The binder covers a mostly helical surface on its target, a NusB/RsmB/TIM44 domain-containing protein from an unclassified Asticcacaulis. A long helix there presents a nonpolar patch bordered by charged side chains, with the start of the chain alongside.

Target sequence, possibly one domain of the protein: MPRLALARLSLTEMLADADANAESRAGLTADAQALILAETAATEAEIGRIIFGLLVMYEGFERRGEQVKTMVVAQWRHSLGGWPADVLHAAAQRWLNGPKAAFVPQPGDVLGLCEEIGGYRRALARKAARFLAATENQRSSR

Starting minibinder, 73 residues: MSAIEKLKEIAKRLKNPSAELKEAIEEAEKAEGEEKYRVLMKILTLLENHGEGTDDAIDVVLMLLVEVKEESQ

Here is the predicted structure of the unmutated complex.
Amino acid sequence: MPRLALARLSLTEMLADADANAESRAGLTADAQALILAETAATEAEIGRIIFGLLVMYEGFERRGEQVKTMVVAQWRHSLGGWPADVLHAAAQRWLNGPKAAFVPQPGDVLGLCEEIGGYRRALARKAARFLAATENQRSSR
Amino acid sequence: MSAIEKLKEIAKRLKNPSAELKEAIEEAEKAEGEEKYRVLMKILTLLENHGEGTDDAIDVVLMLLVEVKEESQ
Repeated sequence: MPRLALARLSLTEMLADADANAESRAGLTADAQALILAETAATEAEIGRIIFGLLVMYEGFERRGEQVKTMVVAQWRHSLGGWPADVLHAAAQRWLNGPKAAFVPQPGDVLGLCEEIGGYRRALARKAARFLAATENQRSSR
Repeated sequence: MSAIEKLKEIAKRLKNPSAELKEAIEEAEKAEGEEKYRVLMKILTLLENHGEGTDDAIDVVLMLLVEVKEESQ
């Protein structure tokens, strides 16, 4: 996986490798950029589609009028903003396949699953961003 | 110093660490396998919610998560 070096090395080790070796610098930079791109937040439309697809599996939501459905989905979009679409999809699926699938989820239930599923990659992307910022400063001060 | 001990030291220096964070770190020390992974993920979430000053702690948790994954293989 292109992200293994980012996970295994401290930020200090990554910076030392990048400073000492142009090939390592290029590889770490590409890995960091790819990870940050993967963390692109889902659009409001994407969140809406994912959450609507989840909630229509439940008769209580499916039977509601369109204005109520729209208001409910809007509330969920507010709560789940910032997560990438792949994490949101996986969280919805894990709920539907999980032990509590018979119960209508609350926004906090899906948010908790997002943290479990995507929290590692999100934190690693934050480290990647610090790496990129630090390498840019090194080049600028030369 | 072990990675878990580094985490404990860094957590002591955080401004107003929650009781939940302290308890989760103790739990991670005792746990193994998938349970340890889940507890480390909980710690990661708590650190992200704590706010600023957590970068070093988060980096240690990321390294611990890799260690747990490698042990399960």

The target's G119, Y120, A123 and L124 form the patch, with R122, R126, K127 and R130 along its border and A7 and R8 nearby. The binder meets them with its third and fourth helices. Each variant is compared with the parent, the best design so far. All structures and binding changes here are computed predictions, unconfirmed by measurement.

## Position 70

Does E to Y at position 70 raise predicted binding? It doesn't; it lowers it. The binder's E70, on helix 4, forms a salt bridge with the target's R8, and the variant has no reliable modelled placement. Tyrosine lacks the negative charge, which probably matters here. The parent stays.

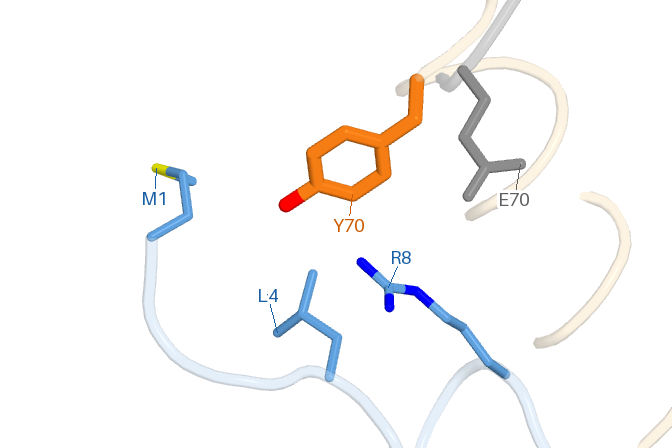
E to Y at position 70 near M1, L4 and R8, with the old side chain gray, the new one orange and target residues blue. Throughout, dashed lines are the polar contacts of just the one model drawn; the text follows the consensus of the predictions, so the two can differ.

## Position 58

What verdict would you give I to R at position 58? Unfavourable; predicted binding goes down, and the parent stands. On helix 4, I58 only grazes the target's A123 and R126. The variant's position is uncertain, but a positive charge so near R126 may be repelled.

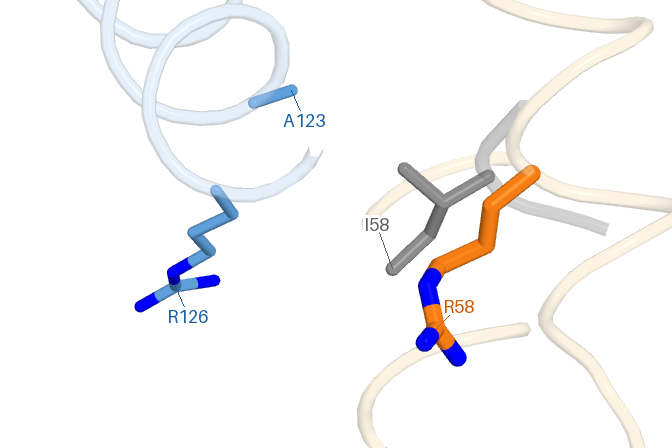
I to R at position 58, with the target's A123 and R126.

## Positions 37, 59 and 62

Is it true that with Y to M at position 37, D to K at position 59 and L to H at position 62, the binder no longer matches the parent? True; predicted binding is far weaker, and the set is dropped.

Y37, on helix 3, has no stable contact. On helix 4, D59 lies against the target's K127 and pairs with R130, while L62 rests on Y120, A123, L124 and K127. No dependable complex emerges. Reversing a charge and putting a polar ring on the patch could both hurt, but their effects cannot be separated.

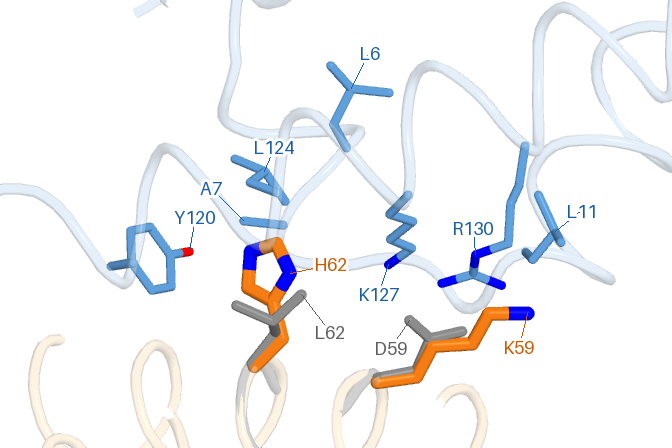
L to H at position 62 and D to K at position 59, overlaid on the parent's pose near the target's Y120, L124, K127 and R130.

## Positions 28, 54 and 68

With A to L at position 28, T to N at position 54 and V to L at position 68, would you expect a stronger or weaker binder? Weaker, by prediction, so none is kept.

A28 on helix 2 and V68 on helix 4 make no steady contact before or after, and T54 on helix 4 loses a faint touch on the target's R126. The binder's D59 trades its salt bridge with R130 for one with K127, and gains contact with S10 and a hydrogen bond to the L11 backbone. Losing R130 may contribute, but no single substitution can be blamed.

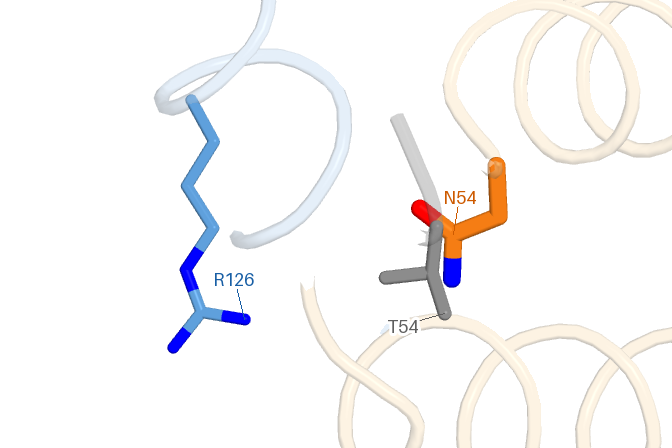
T to N at position 54, with the target's R126.

## Position 41

M to P at position 41: keep or toss? Toss; predicted binding worsens sharply. From helix 3, M41 lies across the target's G119 and Y120, where glycine leaves room for a long side chain. The variant finds no settled position. Proline probably both gives up that reach and distorts the helix.

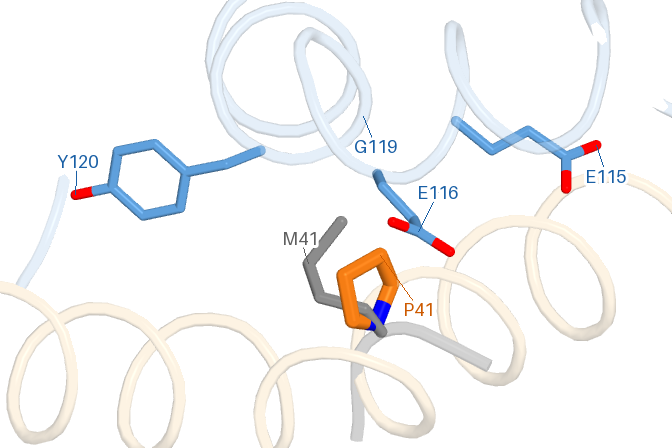
M to P at position 41, with the target's E115, E116, G119 and Y120.

## Position 62

Does L to R at position 62 raise predicted binding? It doesn't; it lowers it greatly, and leucine stays. L62 sits amid the target's Y120, A123, L124 and K127, and with arginine the complex cannot be modelled reliably. A long, charged side chain is presumably a poor fit for a nonpolar spot edged by lysine.

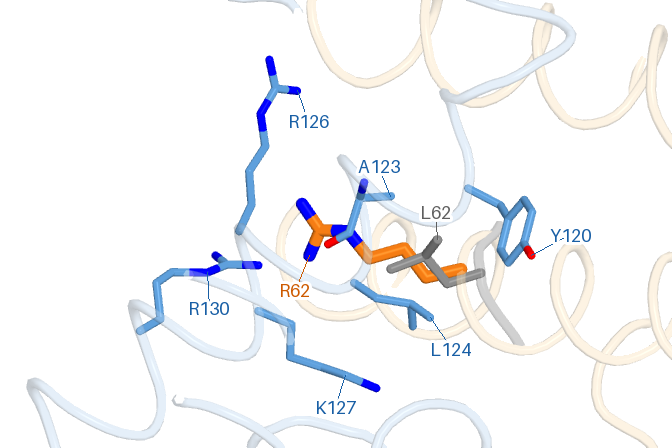
L to R at position 62, with the target's Y120, A123, L124 and K127.

## Position 44

What verdict would you give L to I at position 44? Very unfavourable; predicted binding falls steeply, and the parent remains. L44, on helix 3, presses against the target's A123, whereas the variant has no convincing placement. Isoleucine is just as greasy but branches closer to the backbone, so shape is the likely problem.

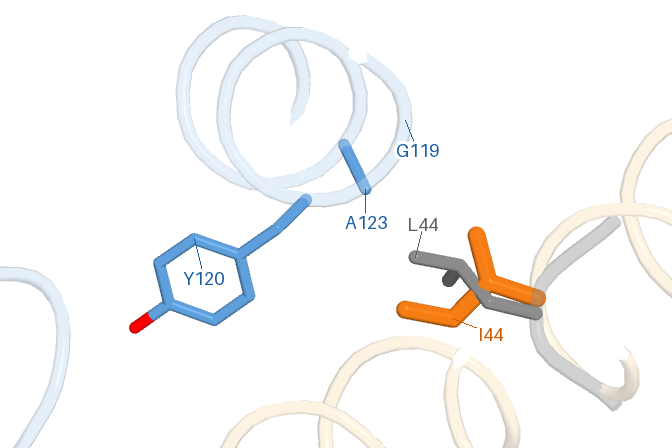
L to I at position 44, overlaid on the parent's pose beside the target's G119, Y120 and A123.

## Position 55

With D to K at position 55, does the binder fall short of the parent? It does; it is predicted to bind far less well and is set aside. D55, on helix 4, forms salt bridges with the target's R126 and R130. The variant's docking is unresolved, but lysine would plausibly turn that attraction into repulsion.

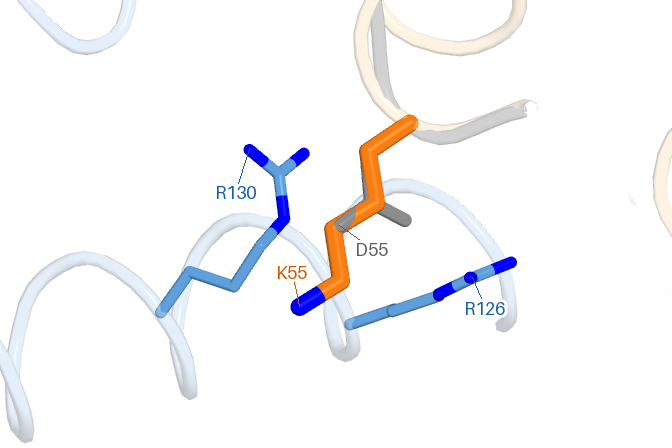
D to K at position 55, overlaid on the parent's pose beside the target's R126 and R130.

## Positions 62, 66 and 70

Would L to Y at position 62, V to N at position 66 and E to R at position 70 make a stronger or weaker binder? Much weaker, by prediction, so the parent holds.

These helix 4 positions meet the target's nonpolar patch, A7 and R8 respectively. The variant, which cannot be placed with confidence, brings a bulky ring to the patch, a polar amide to A7 and a like charge to R8. Any or all could be responsible.

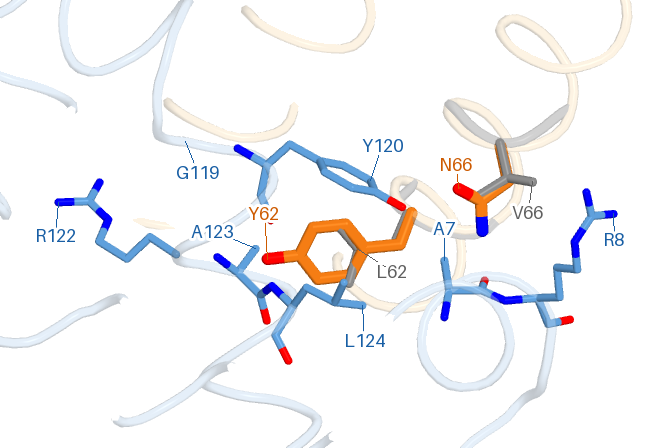
L to Y at position 62 and V to N at position 66, overlaid on the parent's pose near the target's A7, Y120, A123 and L124.

## Position 65

L to R at position 65: keep or toss? Either; predicted binding is about the same, and the parent keeps its leucine. Both side chains reach from helix 4 to the target's Y120, and the variant adds a hydrogen bond from the binder's L62 backbone to that tyrosine. Arginine's carbon stem may stand in for leucine while its charge stays exposed.

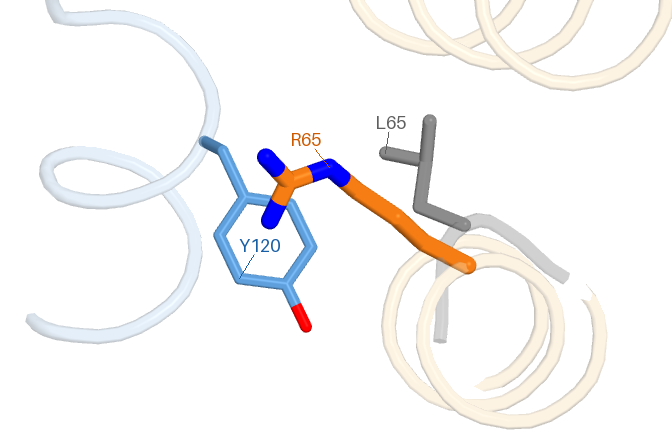
L to R at position 65, with the target's Y120.

## Position 65 again

Does L to M at position 65 raise predicted binding? It does, and this variant becomes the parent. Methionine lies against the target's Y120 just as leucine does, so the contacts alone don't explain the gain. Its flexible, uncharged, sulfur-containing chain may settle better on the ring.

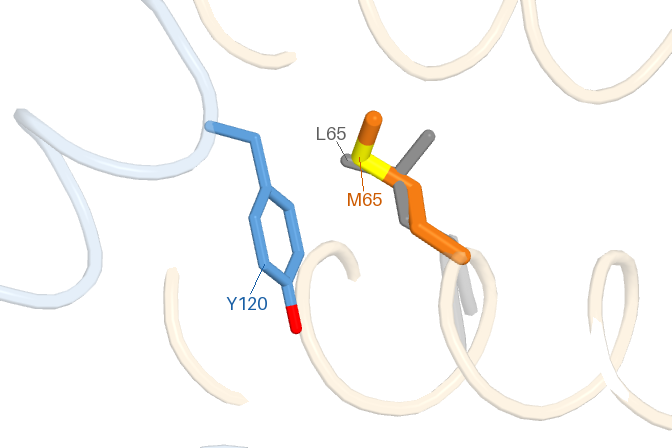
L to M at position 65, with the target's Y120.

## Position 62 again

What verdict would you give L to F at position 62? Strongly unfavourable; predicted binding goes far down, and leucine is retained. In this parent L62 nestles against the target's Y120, A123 and L124, while the variant lacks a trustworthy pose. Phenylalanine is nonpolar too, which suggests that this spot selects for size and shape as well.

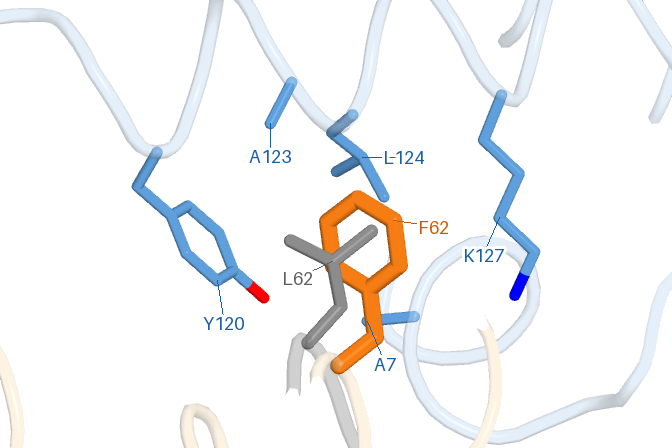
L to F at position 62, with the target's A7, Y120, A123, L124 and K127.

## Position 70 again

Is it true that E to K at position 70 leaves the binder behind its parent? True; predicted binding is much poorer, so glutamate stays. The parent's salt bridge to the target's R8 gives way to an uncertain complex. Tyrosine only removes the attraction, whereas lysine may add repulsion.

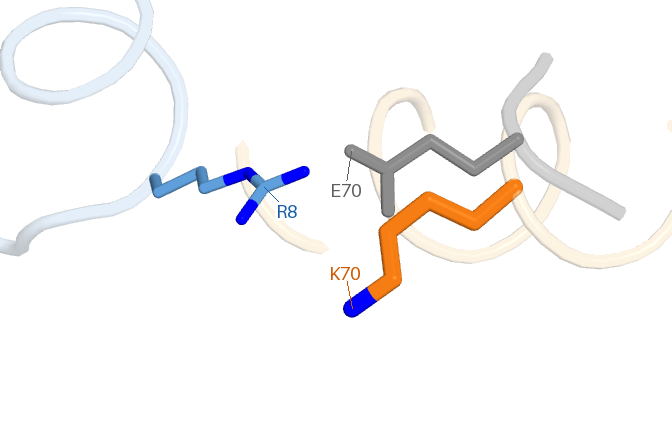
E to K at position 70, with the target's R8.

## Position 63

Would M to A at position 63 make a stronger or weaker binder? Stronger, by prediction, and this is the new parent.

On helix 4, M63 only brushes the target's A7 and R8. A63 sits against R8 and forms a hydrogen bond with A7, backbone to backbone. The binder's D59 also gains contact with S10 and a hydrogen bond to the L11 backbone, and the L62 backbone bonds to Y120. The gain may come from better seating against the start of the target chain.

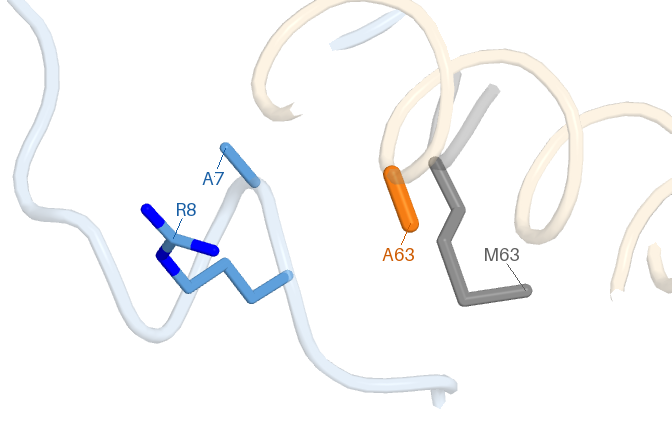
M to A at position 63, with the target's A7 and R8.

## Positions 37, 54 and 66

Y to W at position 37, T to V at position 54 and V to A at position 66: keep or toss? Keep; predicted binding improves, and all three enter the parent.

Where Y37 skims the target's Y120, W37 rests against it. Position 54 makes no steady contact either way, A66 keeps valine's contact with A7, and the hydrogen bond from the binder's L62 backbone to Y120 disappears. The larger ring is a plausible contributor, but no variant tests it alone.

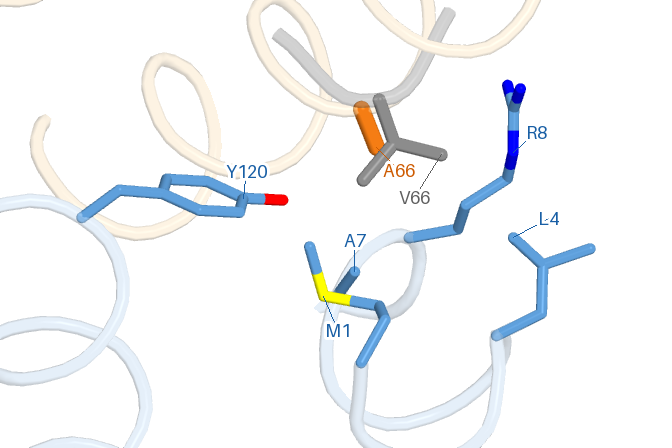
V to A at position 66, with the target's L4, A7, R8 and Y120.

## Positions 41, 55 and 65

Do M to H at position 41, D to Y at position 55 and M to W at position 65 raise predicted binding? They don't; they lower it greatly and are discarded.

H41 meets the target's E115 and E116 instead of G119 and Y120. Y55 still touches R130 but cannot form the salt bridge. W65 remains on Y120, while the binder's A66 loses A7. Both nonpolar cover and charge pairing seem to suffer, in unknown proportions.

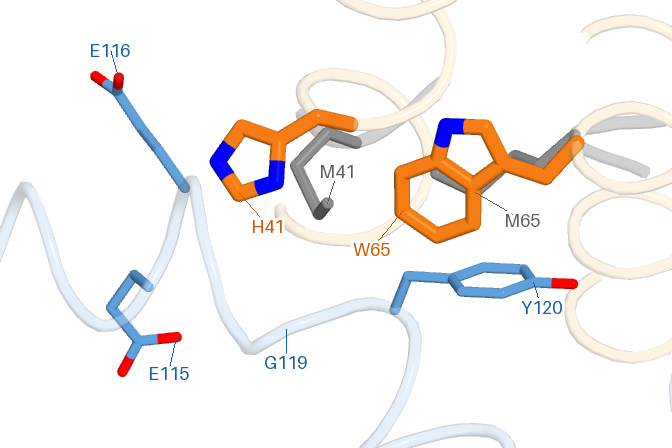
M to H at position 41 and M to W at position 65, with the target's E115, E116, G119 and Y120.

## Positions 44, 62 and 70

What verdict would you give L to I at position 44, L to Y at position 62 and E to W at position 70? Very unfavourable; predicted binding drops heavily, and the parent stands.

Both leucines lie on the target's patch, while E70 by now only grazes L4 and R8. The variant has no secure placement. Earlier single substitutions, isoleucine at 44 and phenylalanine at 62, cast suspicion on the leucine replacements, though blame cannot be assigned here.

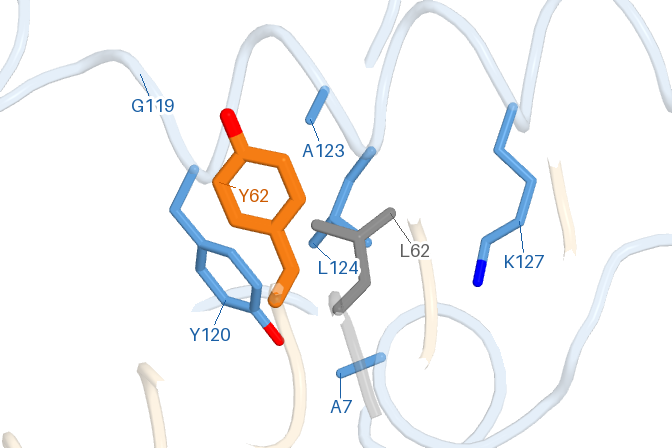
L to Y at position 62, with the target's Y120, A123, L124 and K127.

## Position 63 again

With A to F at position 63, does the binder fall short of the parent? No; it is predicted to bind about as well, and alanine stays. F63 contacts the target's R8 as A63 does, while the binder's D59 and L62 lose touch with K127. A large ring is tolerated, so small size alone probably doesn't explain alanine's advantage over methionine.

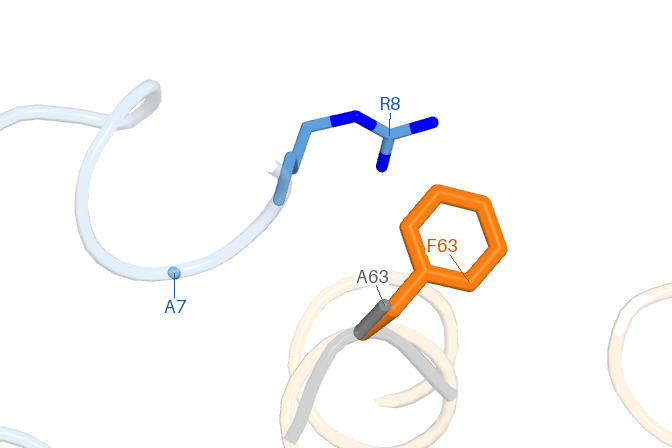
A to F at position 63, with the target's A7 and R8.

## What this target asks of a binder

The best design carries W37, V54, A63, M65 and A66. Its modelled interface is confident, and it is predicted to bind far better than the start.

Final sequence: MSAIEKLKEIAKRLKNPSAELKEAIEEAEKAEGEEKWRVLMKILTLLENHGEGVDDAIDVVLALMAEVKEESQ

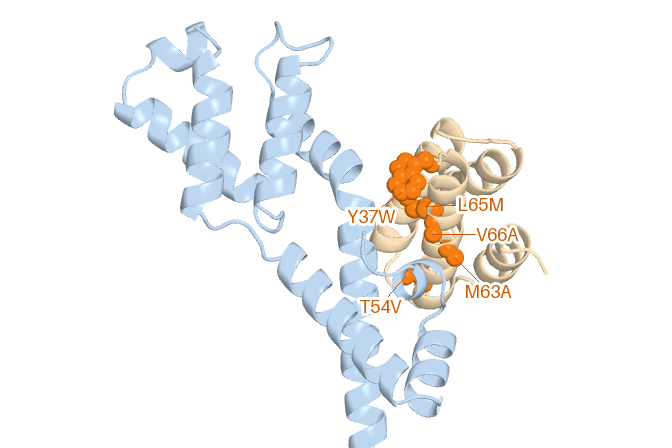
The final complex, with the target pale blue, the binder pale orange and side chains that differ from the start as orange spheres.

The predictions favor closely fitted nonpolar side chains over the target's G119, Y120, A123 and L124. That means leucine at binder positions 44 and 62 and methionine at 41. Around the target's Y120 they also favor methionine at 65 and possibly tryptophan at 37, which arrives with other substitutions. Alanines at 63 and 66 suit the target's R8 and A7, though 63 also accepts phenylalanine.

Along the positive border, the predictions favor acids. The binder's D55 and D59 pair with the target's R130, and E48, never varied, pairs with R122 and R126. Glutamate is also preferred at 70, although its salt bridge to R8 does not persist in the final model.

They disfavor positive charge at binder positions 55, 58, 62 and 70, proline at 41, isoleucine at 44 and aromatic rings at 62. On this patch, even swapping one nonpolar side chain for another can carry a large predicted cost.